The surface this nanobody covers is a mostly helical patch on an AlpA family phage regulatory protein from Bartonella. One stretch of helix presents greasy and aromatic side chains beside a glutamate, a short loop follows it, and a later helix adds a tyrosine and several charged residues. Every structure and binding outcome described here is a computed prediction, with no affinity measurement behind it.

Target sequence: MNEEKLTASIEKISLFEQALLSMRLQRLVNIQDLSIYLGMSMTYIRELVKIGAFPKPIQEGRYLKWDLVEIDRYIEAKKTERDSVELS

Starting nanobody: QVQLQESGGGLVQTGGSLRLSCKASGRGYIIDVTAWSRQAPGKQREFVASISSSGGLTYYSGSVKGRFTVSRDNAKETVYLQMNDLKPEDSAVYYCAAVVRDRDSDSDDYKAYWGRGTQVTVSS

Residues are numbered sequentially along each chain, not by an antibody numbering scheme. In the starting model, the binder's CDR3 lies along the first of these helices, with Val99 against the target's Tyr44, Glu47, Leu48 and Ile51. CDR1 meets the same helix, while CDR2 reaches the target's Tyr74, Ala77 and Glu81. The binder's framework contributes too, placing Trp114 on the target's Ile51 and Phe47 on its Gly52 and Ala53. Each mutant is built on the best design so far and compared with it.

The first mutant has isoleucine in place of Val33 in CDR1, with proline in place of Asp108 and serine in place of Tyr110 in CDR3. It is predicted to bind more weakly than the starting design. Val33 originally rests on the target's Leu48, Asp108 grazes Ser41 and Thr43, and Tyr110 covers the target's Thr43, Tyr44 and Glu47. The mutant cannot be placed on the target with confidence, so its new contacts are unknown. Serine is too small to cover what a tyrosine does, and proline restricts the loop, but any of the three mutations could be responsible.

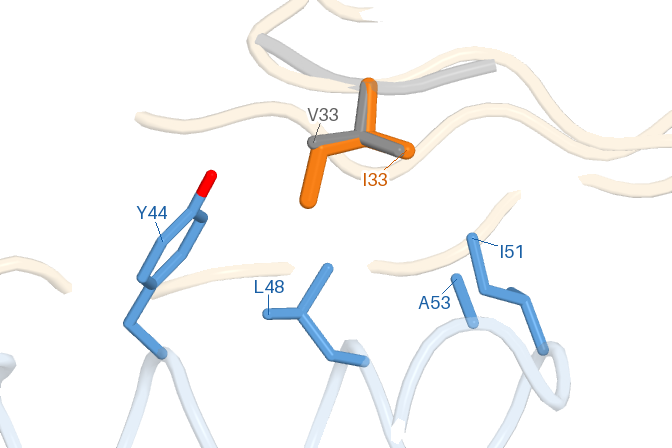
Isoleucine in place of Val33, overlaid on the earlier pose near the target's Tyr44, Leu48 and Ile51, with the old side chain gray, the new one orange and target residues blue. Here and below, any dashes link polar atoms that lie close in one sampled model; the description keeps to bonds found in a majority of the models.

Asparagine in place of Tyr59 in CDR2, combined with glutamate in place of Val99 and proline in place of Tyr110, is predicted to be damaging. Tyr59 normally lies on the target's Tyr74 and Ala77, so this mutant gives up aromatic packing on both helices. Glutamate at 99 would also bring a negative charge close to the target's Glu47 and its hydrophobic neighbours. No reliable complex emerges to tell these effects apart.

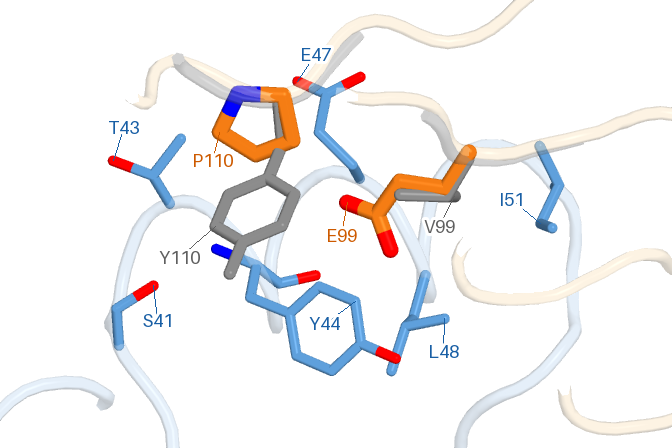
Glutamate in place of Val99 and proline in place of Tyr110, overlaid on the earlier pose beside the target's Thr43, Tyr44, Glu47 and Leu48.

Next come threonine in place of Asp32 in CDR1, leucine in place of Gly56 in CDR2 and isoleucine in place of Tyr110. Binding is predicted to weaken. Asp32 sits against the target's Tyr44 in the starting design, and Gly56 just brushes Glu81 and Arg82. Leucine would add greasy bulk beside those charges and remove glycine's backbone freedom, though this remains conjecture because the mutant's position is uncertain.

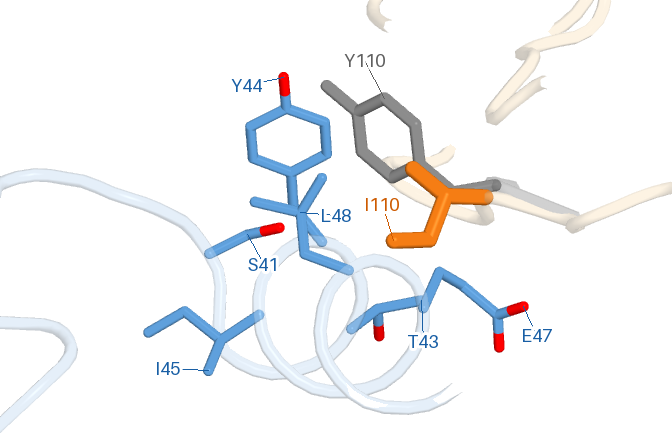
Isoleucine in place of Tyr110, overlaid on the earlier pose near the target's Thr43, Tyr44 and Glu47.

Arginine in place of Tyr110, as the only mutation, is predicted to be damaging. A positive side chain near the target's Glu47 looks attractive on paper, yet the model no longer settles on a binding arrangement. In the starting design, the tyrosine's flat ring may offer packing on Thr43 and Tyr44 that a flexible chain does not readily replace.

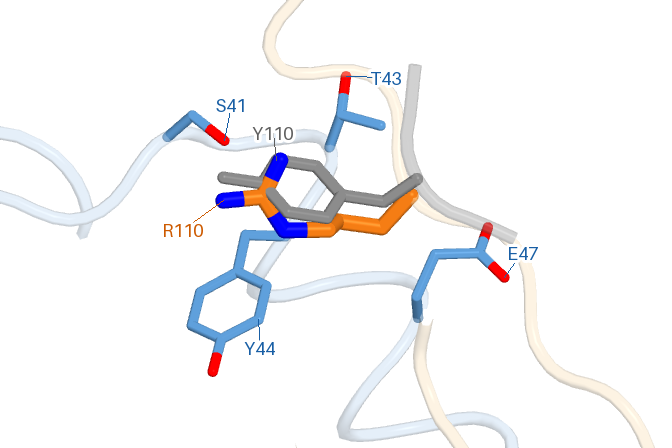
Arginine in place of Tyr110, superposed on the earlier pose with the target's Ser41, Thr43, Tyr44 and Glu47.

With phenylalanine in place of Val99, the nanobody is predicted to bind more weakly. The valine nestles among the target's Tyr44, Glu47, Leu48 and Ile51, whereas the phenylalanine version has no dependable placement. Both side chains are hydrophobic, so the likely difficulty is that the ring is too large for the space.

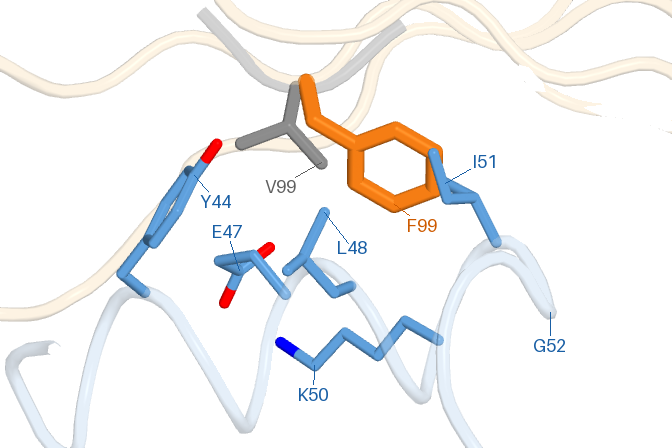
Phenylalanine in place of Val99, superposed on the earlier pose among the target's Tyr44, Glu47, Leu48 and Ile51.

The next mutant pairs two CDR2 mutations, glycine in place of Leu57 and serine in place of Thr58, with arginine in place of Tyr110. It is predicted to bind more tightly and becomes the best design so far, keeping all three. Leu57 only skims the target's Lys78 and Arg82, and glycine retains a faint contact with Lys78. Serine gives up the threonine's hydrogen bond to Glu81 and lies loosely by Ala77, Lys78 and Glu81. Arg110 rests on the target's Tyr44 and Glu47, and the binder's Val33 now reaches Tyr44 too.

These contacts do not readily explain the gain. Since the arginine alone is predicted to be damaging, its effect appears to depend on the CDR2 mutations, which may let the binder seat itself differently. A mutation that disappoints in one background can be worth retesting in another.

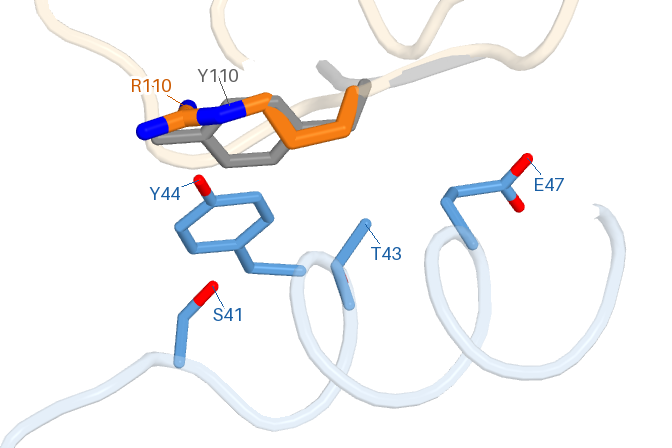
Arginine in place of Tyr110, shown with the target's Ser41, Thr43, Tyr44 and Glu47.

Phenylalanine in place of Ser50 in CDR2, arginine in place of Val99 and serine in place of Asp109 in CDR3 are together predicted to be severely damaging. Ser50 and Asp109 make only glancing contacts, with the target's Ala53 and Thr43 respectively, while Val99 is central. A long, charged arginine seems ill suited to the valine's largely hydrophobic niche, but without a trustworthy complex the other mutations cannot be cleared.

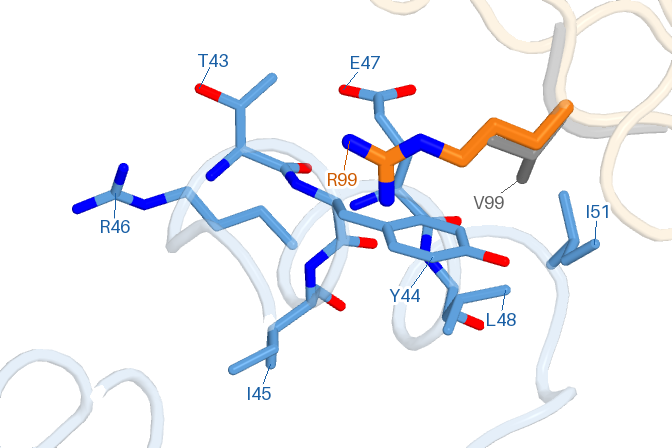
Arginine in place of Val99, overlaid on the earlier pose near the target's Tyr44, Glu47, Leu48 and Ile51.

A mutant carrying methionine in place of Val33, leucine in place of Asp109 and lysine in place of Arg110 is predicted to bind far more weakly. In the best design so far, Val33 touches the target's Tyr44 and Leu48, and Arg110 lies across Tyr44 and Glu47. Methionine may be too long, and lysine keeps the charge but lacks arginine's flat guanidinium group. The mutant's placement is too uncertain to confirm either idea.

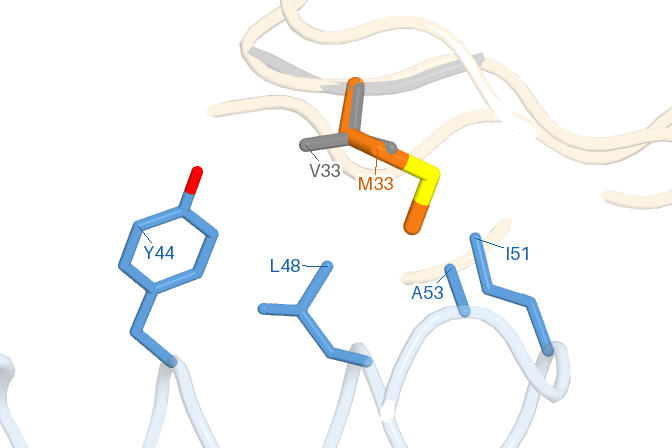
Methionine in place of Val33, overlaid on the earlier pose beside the target's Tyr44, Leu48, Ile51 and Ala53.

For glutamate in place of Asp32, proline in place of Val33 and alanine in place of Tyr59, the prediction is much weaker binding. The original CDR1 pair meets the target's Tyr44 and Leu48, and proline could distort the backbone that presents them. Alanine meanwhile removes the ring that lies on Tyr74 and Ala77. Two parts of the interface are altered at once, and no convincing complex results.

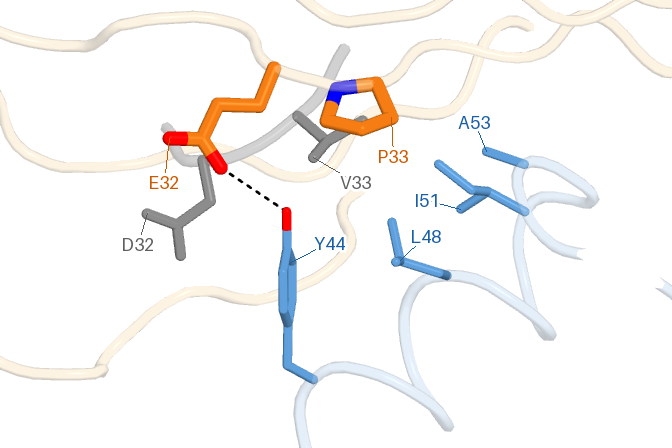
Proline in place of Val33 and glutamate in place of Asp32, with the target's Tyr44, Leu48, Ile51 and Ala53.

Serine in place of Ala112, at the end of CDR3, is predicted to be advantageous and is carried forward. The alanine already hydrogen bonds to the target's Glu47 through its backbone. Serine keeps that bond and adds one from its hydroxyl, and the binder's Arg110 now also packs against Thr43. As the sole mutation, serine earns the credit, probably because it gives the carboxylate another donor with very little added bulk.

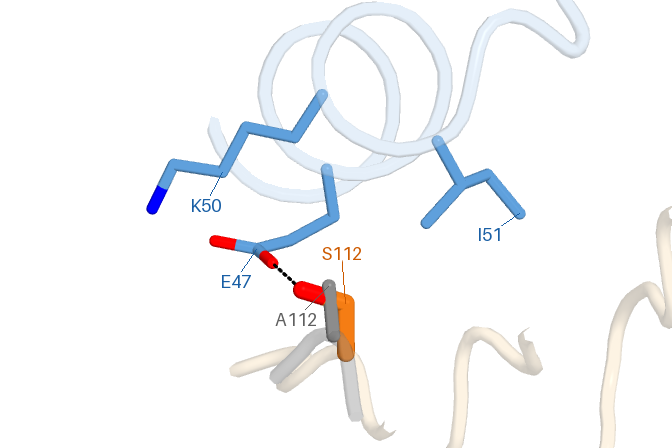
Serine in place of Ala112, beside the target's Glu47, Lys50 and Ile51.

Leucine in place of Val99 is predicted to be strongly damaging. The valine's fit against the target's Tyr44, Glu47, Leu48 and Ile51 gives way to a complex that cannot be modelled reliably. Leucine is only one carbon larger, but it branches farther from the backbone. Together with the phenylalanine result, this suggests that the site selects for size and shape as well as hydrophobicity.

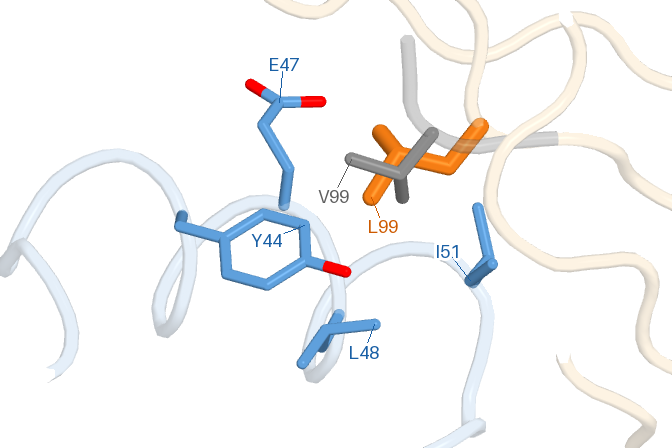
Leucine in place of Val99, with the target's Tyr44, Glu47, Leu48 and Ile51.

Another mutant introduces glutamate in place of Ser58, phenylalanine in place of Ala97 in CDR3 and leucine in place of Asp108. It is predicted to bind much more weakly, and its orientation is unresolved. Ala97 sits directly against the target's Ile51, where a ring may not fit. Glutamate at 58 could be repelled by the target's Glu81, and leucine replaces a polar side chain that by now rests on Ser41. None of these possibilities is isolated.

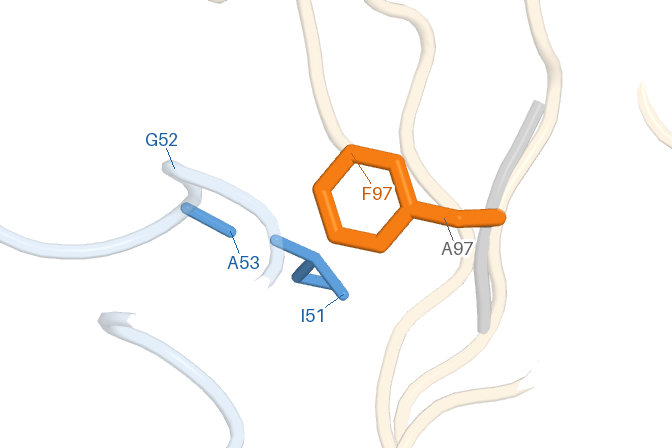
Phenylalanine in place of Ala97, superposed on the earlier pose near the target's Ile51, Gly52 and Ala53.

Within CDR3, glycine in place of Asp108, phenylalanine in place of Asp109 and asparagine in place of Ser112 are predicted to be highly damaging as a set. The aspartates lie by the target's Ser41 and Thr43, and Ser112 hydrogen bonds to Glu47. Asparagine can also donate hydrogen bonds, but its longer reach may not suit this geometry, and the other mutations could reshape the loop. No credible arrangement is available to check.

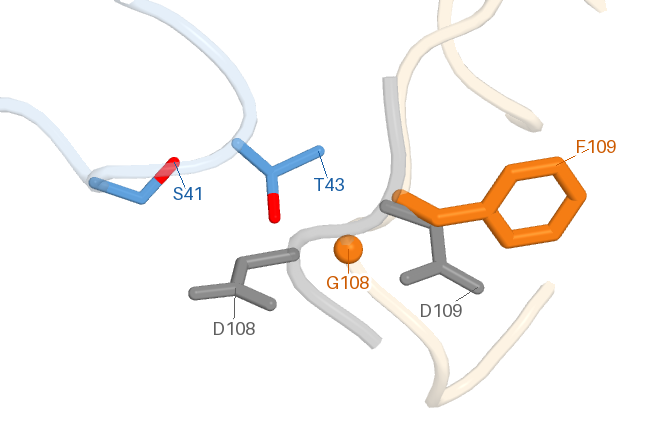
Phenylalanine in place of Asp109 and glycine in place of Asp108, superposed on the earlier pose by the target's Ser41 and Thr43.

Asparagine in place of Asp32, glutamate in place of Asp109 and histidine in place of Lys111 in CDR3 are predicted to be tolerated, leaving binding about the same. Asparagine lies on the target's Tyr44 much as aspartate does, and positions 109 and 111 remain at the margins of Thr43 and Glu47. Elsewhere, the binder's Ser58 moves against Glu81, and Asp108 exchanges packing on Ser41 for a hydrogen bond. The charge at 32 thus seems dispensable here, but with no clear gain these mutations are not kept.

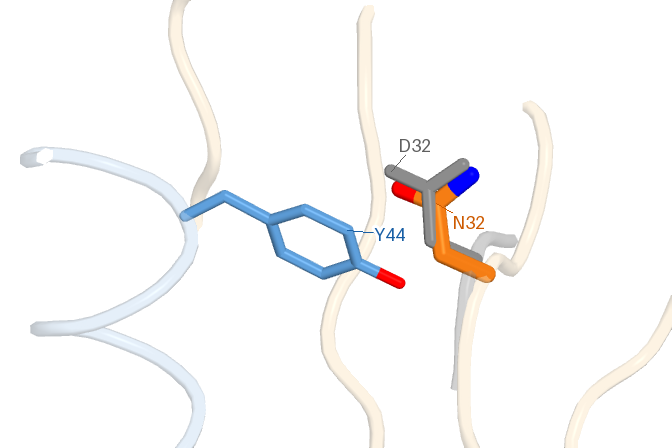
Asparagine in place of Asp32, next to the target's Tyr44.

With aspartate in place of Val33 and glutamine in place of Ser50, the nanobody is predicted to bind more tightly, and both mutations are kept. Aspartate preserves the valine's packing on the target's Tyr44 and Leu48 while adding a hydrogen bond to Tyr44. Where serine scarcely reaches Ala53, the longer glutamine lies against it and hydrogen bonds to its backbone and to Tyr74. The binder's Asp108 also gains a backbone hydrogen bond to Ser41, although Ala35 loses its packing on the target's Ile51. Both new side chains plausibly help by finding polar partners around the hydrophobic patch, but their separate contributions are unknown.

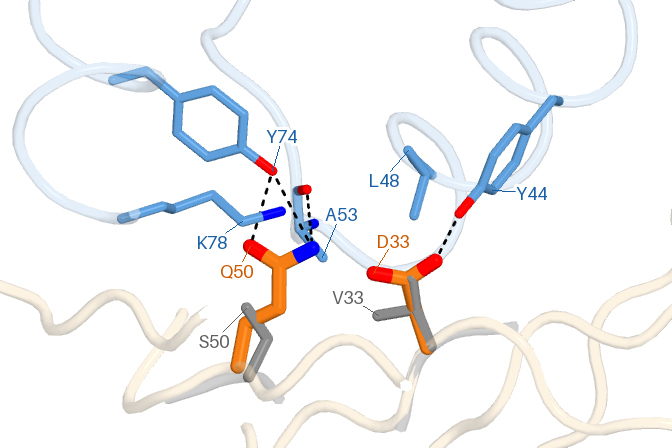
Aspartate in place of Val33 and glutamine in place of Ser50, with the target's Tyr44, Leu48, Ala53 and Tyr74.

Threonine in place of Ser52 and aspartate in place of Gly55 in CDR2, along with alanine in place of Lys111, are predicted to be advantageous and are retained. Threonine maintains the serine's hydrogen bond to the target's Lys78, and alanine, like the lysine, hardly meets Glu47. The clearest difference is at 55, where glycine's slight contact with the target's Arg82 becomes real packing by aspartate. Their opposite charges may contribute, although the aspartate is not tested alone.

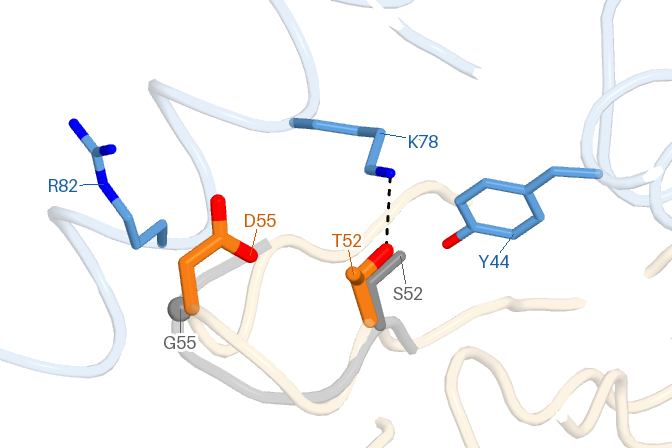
Threonine in place of Ser52 and aspartate in place of Gly55, with the target's Tyr44, Lys78 and Arg82.

This mutant is the best design overall. Its interface is modelled with confidence, and it is predicted to bind far more tightly than the starting nanobody.

Final nanobody: QVQLQESGGGLVQTGGSLRLSCKASGRGYIIDDTAWSRQAPGKQREFVAQITSSDGGSYYSGSVKGRFTVSRDNAKETVYLQMNDLKPEDSAVYYCAAVVRDRDSDSDDRASYWGRGTQVTVSS

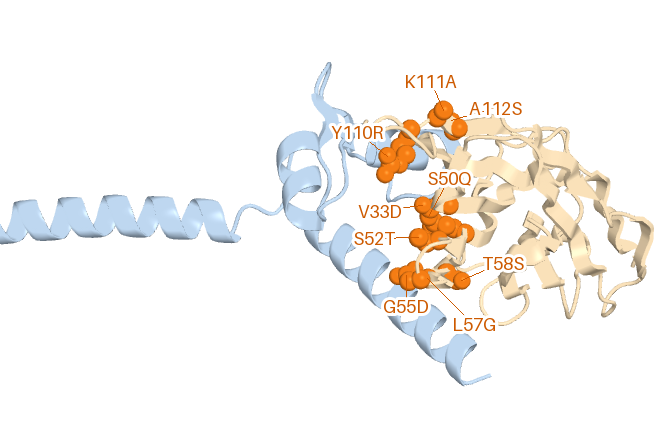
The whole final complex, with the target pale blue, the binder pale orange and side chains that differ from the start as orange spheres.

The predictions favor a binder that fits closely over the target's Tyr44, Leu48 and Ile51 and meets the polar groups around them. At the centre they favor valine at binder position 99, flanked by Ala97 and Trp114 on Ile51, with Phe47 covering the adjacent target loop and Tyr59 lying on Tyr74 and Ala77. The target's Glu47 suits a small hydrogen bond donor at 112 and, alongside Gly57 and Ser58, an arginine at 110. Around the rim, the favored combinations put aspartate at 33 by Tyr44, glutamine at 50 between Ala53 and Tyr74, a hydroxyl at 52 by Lys78 and aspartate at 55 by Arg82.

The clearest thing to avoid is a larger side chain at 99, even a hydrophobic one. Charge at 99, bulk at 97, loss of the ring at 59 and prolines in the contact loops also appear only in mutants predicted to bind more weakly, though always in company with other mutations.